The target is a histidine phosphatase family protein from Eubacteriales.

Target sequence: MKLLVTRHGETEWNKKNLILGRTDIPLNDTGIMQAKRLRDNIPFEFKYVFASPLKRTAMTAQIICENKDIEIKYDDRLIEMDFGIFEGKDRGDELYQKEKRKFFARFKHGESYFMVAQRVYNFLDEVIKEYVGENVLIVTHNGISRVIHTYFCDLENEEFAAYSLGNCEIKVYNID

Starting binder sequence: MPETLEEILERLRRAAENQIPRPAVEEAKRLIAEMPEVPEEEKAAALREVERLWEEAERRRRERRRRR

The two are predicted to dock like this:
Amino acid sequence: MKLLVTRHGETEWNKKNLILGRTDIPLNDTGIMQAKRLRDNIPFEFKYVFASPLKRTAMTAQIICENKDIEIKYDDRLIEMDFGIFEGKDRGDELYQKEKRKFFARFKHGESYFMVAQRVYNFLDEVIKEYVGENVLIVTHNGISRVIHTYFCDLENEEFAAYSLGNCEIKVYNID
Amino acid sequence: MPETLEEILERLRRAAENQIPRPAVEEAKRLIAEMPEVPEEEKAAALREVERLWEEAERRRRERRRRR
Repeated sequence: MKLLVTRHGETEWNKKNLILGRTDIPLNDTGIMQAKRLRDNIPFEFKYVFASPLKRTAMTAQIICENKDIEIKYDDRLIEMDFGIFEGKDRGDELYQKEKRKFFARFKHGESYFMVAQRVYNFLDEVIKEYVGENVLIVTHNGISRVIHTYFCDLENEEFAAYSLGNCEIKVYNID
Repeated sequence: MPETLEEILERLRRAAENQIPRPAVEEAKRLIAEMPEVPEEEKAAALREVERLWEEAERRRRERRRRR
């Protein structure tokens, strides 16, 4: 079984280096091109696709699945973290950079990565059990990809803070 | 408002039913160690409980994966 994890294509807020969580921003032209390139270059075949229901992830998944007989399954457990007061701020914001290293503490008016892990781990446990021997594509967000990585790897807080997935970058996990 | 010792432990107990992420364990230990006005004996007991909960969660996770 392979779990193929990707992050949605570029949006205008990514291009502007803005923190993007629950704001429902669609792909920009670069993001569409990135998704088409990923569609044509995914290294493994897959029969099952799960996506976050936000526009940017739905659009990315729909592009990847063009001309494939695959139903995209939208799952709310894959929705990006609620960044609270940091939504729309510059990603270089010093307080944000300190807070993103915290796993247990919530972003003010938002979620903690611990809350995100509860829903993401529940999703992963279910998919791994149900799709034994199958390859599954997951189209999600950077915050979710970081949490998925903690499911497979024991990361210290600084390693967690440093992990990220680029727009339409793919990470493959092999599961026996 | 800062979480209490019992609030931290209760969050970890609920998570132990599935899996506790390593960064959550590390952060919980740091938060407990830094708590004002908590006796060192209570901190030490809480830190041992955090380790036990993580070990239990890891055991359950390995068992679920073997039953595929």

Every structure and binding effect described here is a computed prediction, and none is measured.

## E27I and R64H

Predicted effect on affinity, binder mutations E27I and R64H: detrimental. E27, in helix 2, hydrogen-bonds to the backbone of target F103, F104 and A105, while R64, in helix 3, forms a salt bridge with target D125. Isoleucine cannot make those bonds and histidine is usually uncharged. The variant cannot be placed reliably, and either mutation could be responsible.

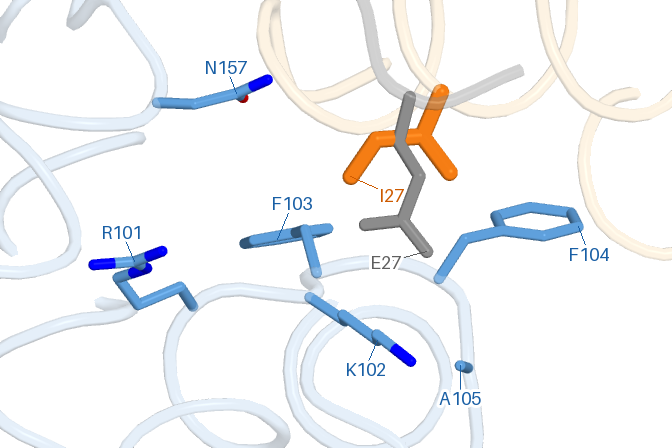
E27I near target F103, F104 and A105, with the old side chain gray, the new one orange and target residues blue. These views use one predicted model apiece and draw its polar contacts as dashes; some don't hold up in repeat predictions, and the text doesn't count them.

## R11L, N18K and E27Y

The R11L, N18K, E27Y variant is predicted to bind about as strongly as the running best, which stays. In helix 1, L11 keeps target F104 but loses F114, and position 18 still only grazes target D125. Y27 gives up the backbone hydrogen bonds but still lies against target K102 and F104. New packing of binder A24 and A28 on F104 may compensate.

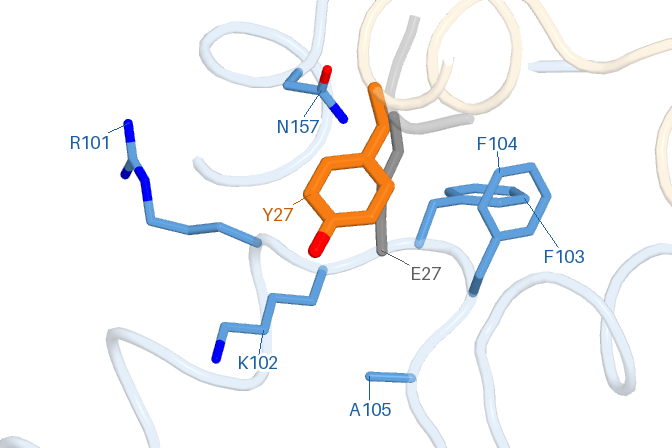
E27Y near target K102, F103 and F104.

## E3F

The predicted outcome for E3F, compared with the running best, is a gain. The glutamate in the binder's N-terminal loop hardly reaches target F104, whereas phenylalanine packs against both F104 and A105. An aromatic ring probably suits this nonpolar patch better than a charge. E3F is carried forward.

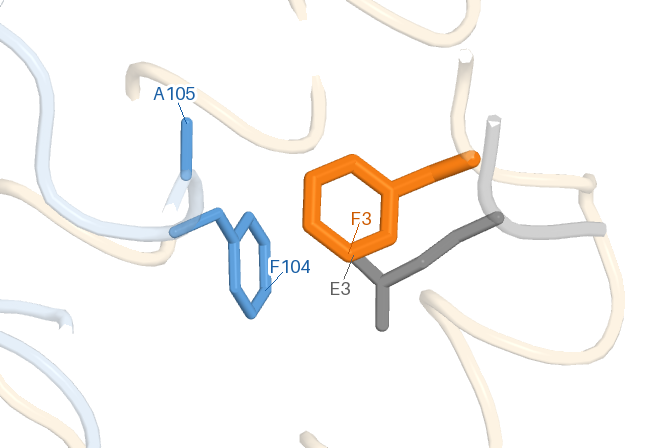
E3F beside target F104 and A105.

## R11K

R11K is predicted to help binding and is kept. Both side chains are positive, and both rest on target F104 and F114, so the contacts do not explain the gain.

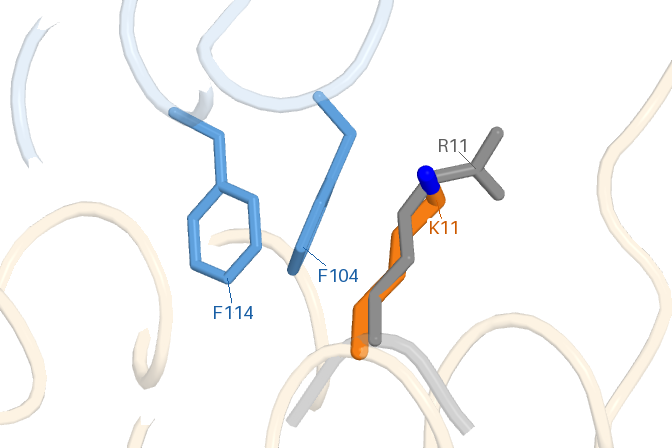
R11K beside target F104 and F114.

## R22H, E27L and R66Y

Expected effect on affinity, R22H with E27L and R66Y: strongly detrimental. In the running best, R22 of helix 2 lies against target D154, and R66 has no lasting contact. Leucine cannot reproduce E27's hydrogen bonds to the target backbone, which may contribute, but no dependable pose emerges to show the cause.

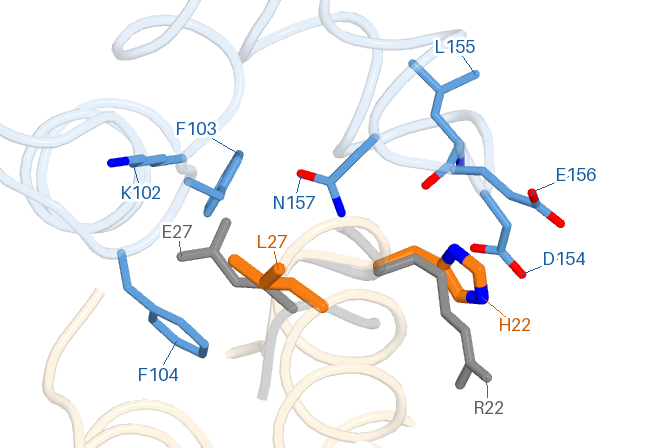
E27L and R22H near target F103, F104 and D154.

## Q19H and P23V

The Q19H, P23V variant is modelled to bind more strongly than the running best and replaces it. In the loop after helix 1, H19 stays against target Y121 and Y151, while its hydrogen bond moves from the backbone of Y151 to that of T150. V23, in helix 2, keeps proline's packing on target F103 and F160. Unlike proline, valine has a backbone NH, and a main-chain hydrogen bond with target L155 appears. Either mutation may supply the gain.

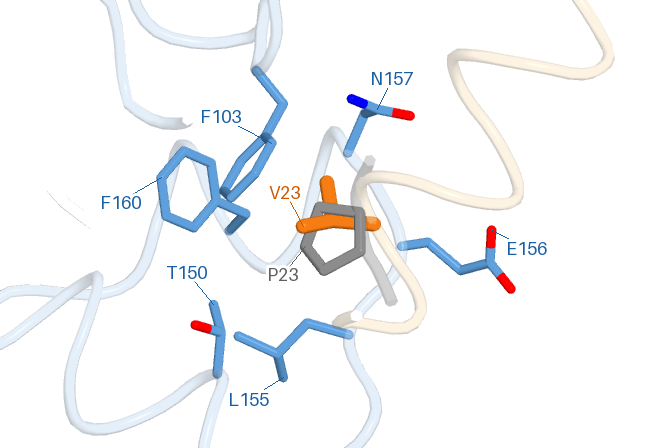
P23V among target F103, L155, N157 and F160.

## N18T, R22S and R64K

For N18T, R22S and R64K together, the computed outcome is a gain, and all three are kept. T18 packs on target Y121 and D125 but loses asparagine's hydrogen bond to D125. The small S22 stays against target D154 and adds a hydrogen bond to the L155 backbone, a plausible but unisolated benefit. Position 64 only brushes D125 before and after.

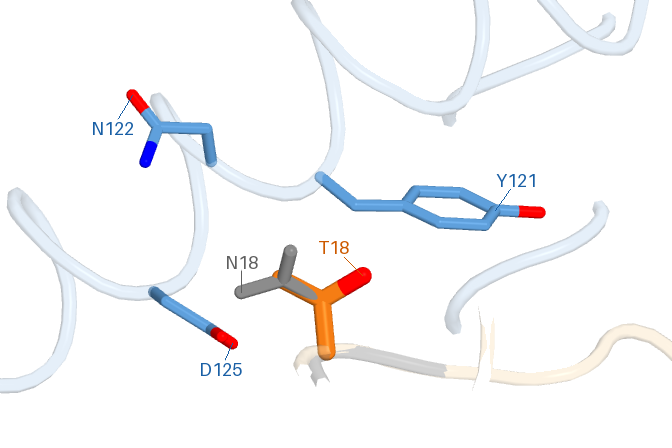
N18T beside target Y121 and D125.

## E27N, A28E and L31M

The helix 2 combination E27N, A28E and L31M is predicted to hurt binding badly. In the running best, A28 sits against target F104 and L31 just reaches it. Asparagine may be too short to replace E27, and E28 would put a charge by an aromatic ring. Without a credible pose, both explanations are tentative.

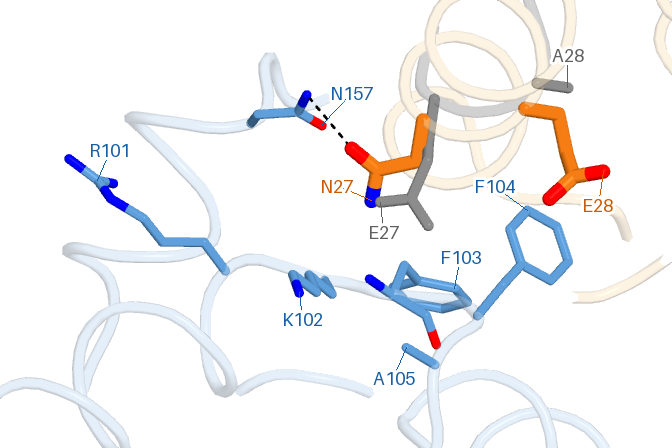
E27N and A28E near target F103, F104 and N157.

## V23T and E27D

Predicted effect on affinity, V23T with E27D: strongly detrimental. T23 retains target F103 and F160 and hydrogen-bonds to N157. The shorter D27 still bonds to the backbone of target F103 and F104 but loses K102 and N157, and binder S22 loses its bond to target L155. Reduced reach at 27 or a hydroxyl near the aromatic rings could be the cost.

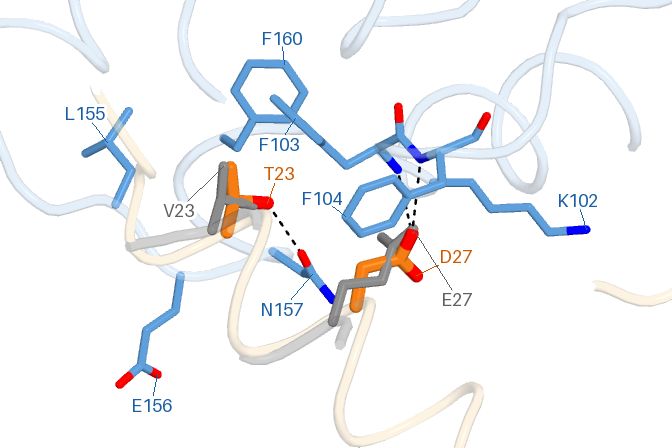
V23T and E27D near target K102, F103, N157 and F160.

## F3M and K11L

The F3M, K11L variant is expected to bind less strongly than the running best. M3 holds target F104 but loses A105, while L11 contacts target F104 and F114 just as lysine does. This hints at the missing ring as the cause, though the two mutations are not separated.

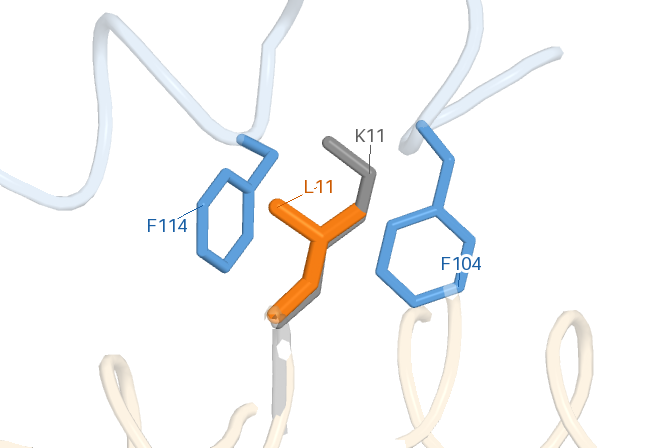
K11L beside target F104 and F114.

## P21I, V23K and E27L

Against the running best, the predicted outcome for P21I, V23K and E27L is a large loss. Binder P21, in the loop before helix 2, normally fits against target F103, Y121 and T150. The variant removes that rigid residue, puts a charge at 23 and drops E27's hydrogen bonds. Its placement is too uncertain to apportion blame.

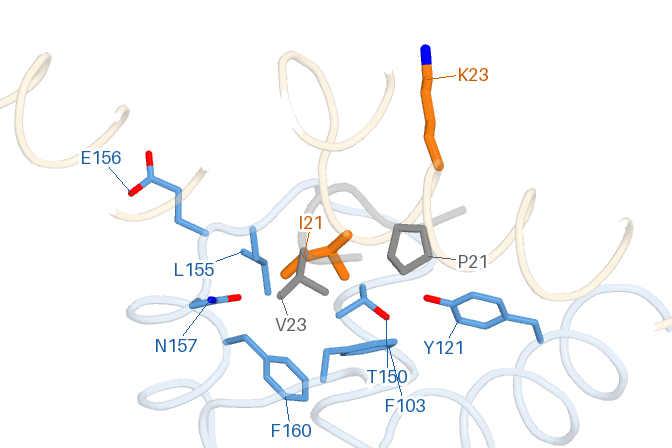
P21I and V23K near target F103, Y121 and F160.

## R61H and R65L

R61H with R65L, both in helix 3, is computed to help binding, and the pair is carried forward. H61 preserves arginine's hydrogen bond to the target Y151 backbone and also packs on that residue. R65 has no stable partner, whereas L65 meets target F152. Added packing against aromatic residues probably explains the joint gain.

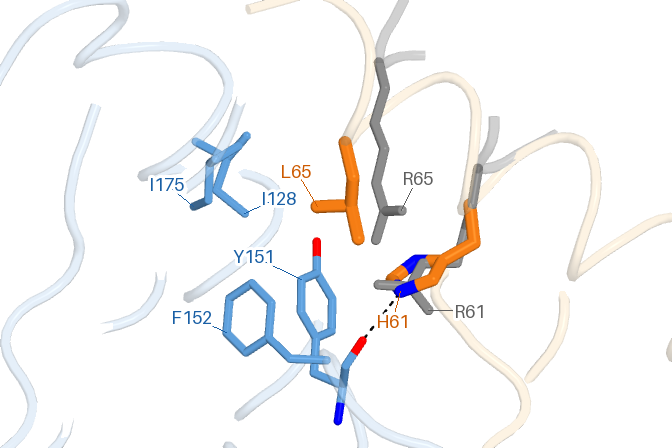
R65L and R61H near target Y151 and F152, with the old binder laid onto the new pose.

## L31N

Effect on affinity, L31N: none expected. Leucine and asparagine alike only skim target F104, so this position seems peripheral. The running best keeps leucine.

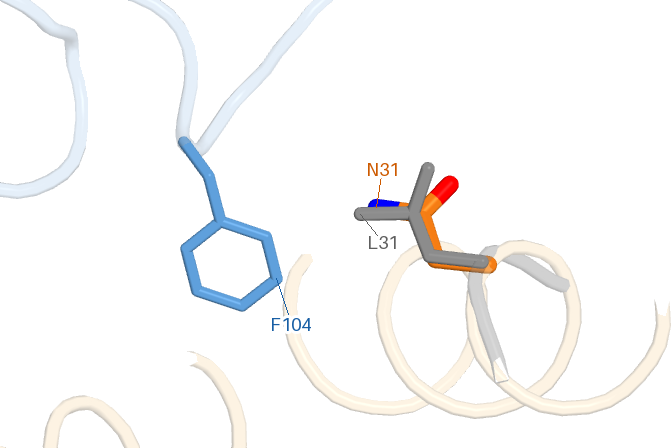
L31N near target F104.

## A24D and E26N

The A24D, E26N variant is predicted to bind far less strongly than the running best. D24 occupies alanine's place against target F103 and F104, while position 26 stays marginal near target E156 and N157. Pressing a carboxylate against two phenylalanines is the likelier cost, although it is not tested alone.

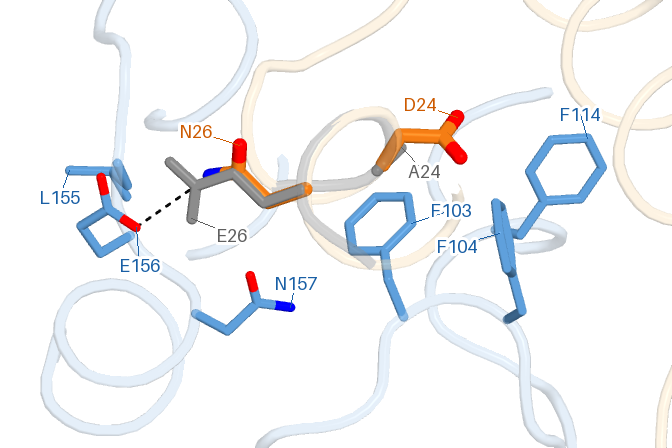
A24D and E26N near target F103, F104, E156 and N157.

## V23R

The modelled outcome for V23R is a large loss. Arginine keeps valine's packing on target F103, N157 and F160 and adds hydrogen bonds to N157 and the R101 backbone, but binder S22 loses its bond to target L155. A long, charged side chain probably fits this largely nonpolar site too poorly for the new bonds to compensate.

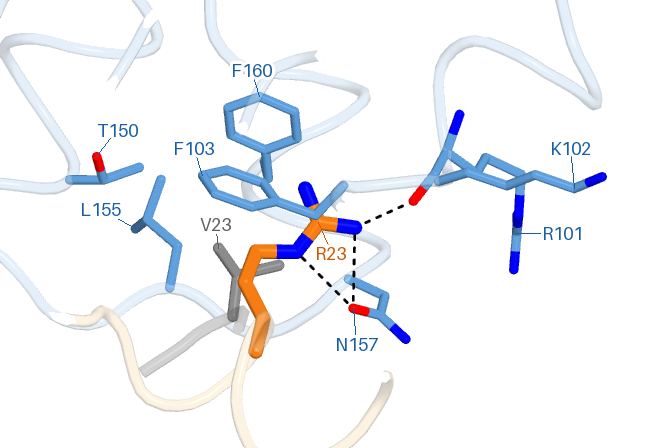
V23R among target R101, F103, N157 and F160.

## E27F, L65A and R68W

Together, E27F, L65A and R68W are predicted to hurt binding severely. Phenylalanine cannot make E27's hydrogen bonds, alanine shortens the side chain that meets target F152, and tryptophan replaces the terminal arginine lying on target V132, I175 and D176. No trustworthy pose results, and since the earlier variant with Y27 holds level, a ring at 27 need not be the cause.

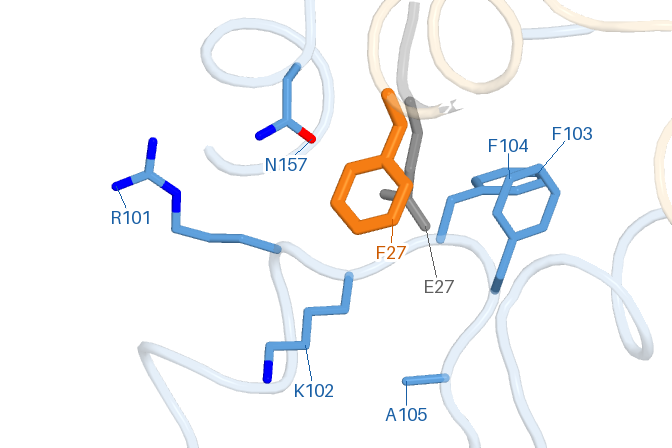
E27F near target K102, F103 and F104.

## E17Q and P21K

Computed effect on affinity, E17Q with P21K: strongly detrimental. Position 17, in helix 1, gives up only a faint contact with target D125. K21 keeps target Y121 and reaches T150 but leaves F103, and binder H19 loses both Y151 and its bond to the T150 backbone. Proline may be what shapes this loop, though E17Q is not excluded.

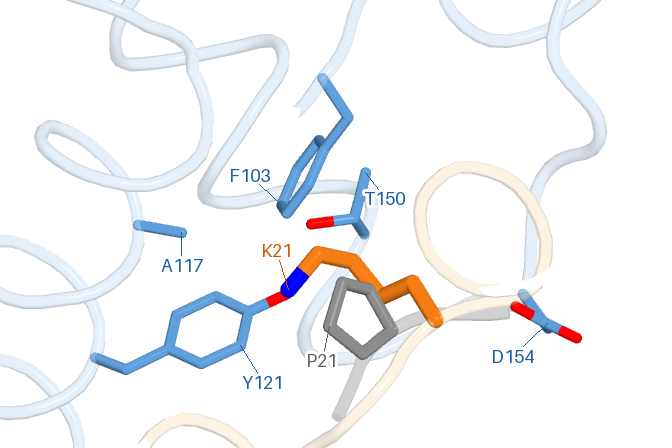
P21K near target F103, Y121 and T150.

## The best design and the target's preferences

The best design carries E3F, R11K, N18T, Q19H, R22S, P23V, R61H, R64K and R65L. It has a confidently modelled interface and is predicted to bind far better than the starting design.

Final binder sequence: MPFTLEEILEKLRRAAETHIPSVAVEEAKRLIAEMPEVPEEEKAAALREVERLWEEAERRHREKLRRR

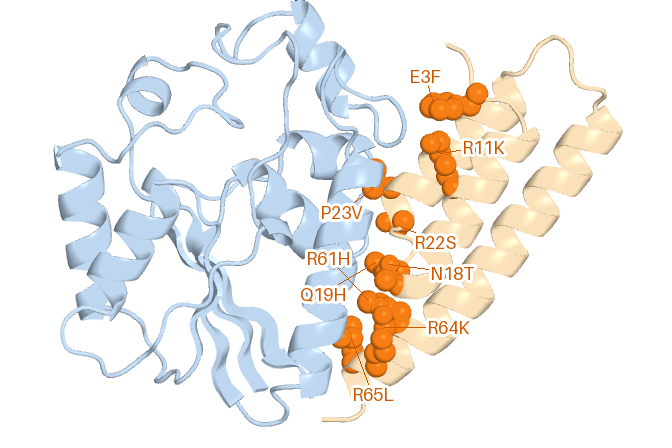
The final complex, with the target pale blue, the binder pale orange and side chains that differ from the start as orange spheres.

The predictions favor covering the target's aromatic residues. Around target F104 and F114, they prefer phenylalanine at binder position 3 and lysine over arginine at 11. Against target F103, F104 and F160, they favor compact nonpolar side chains: P21, V23, A24 and A28. Along target Y121, Y151 and F152, the preferred set is T18, H19, H61 and L65, though these arrive in combinations.

The favored designs also hydrogen-bond to the target's backbone through binder H19, S22, E27 and H61. Glutamate is the safest choice at 27: every variant replacing it is predicted to bind worse except the one with tyrosine, although all carry other mutations too.

The predictions argue against charge at binder positions 21, 23, 24 and 28, most directly at 23, where arginine is tested alone. Position 31, at the edge of the interface, appears to tolerate a polar residue.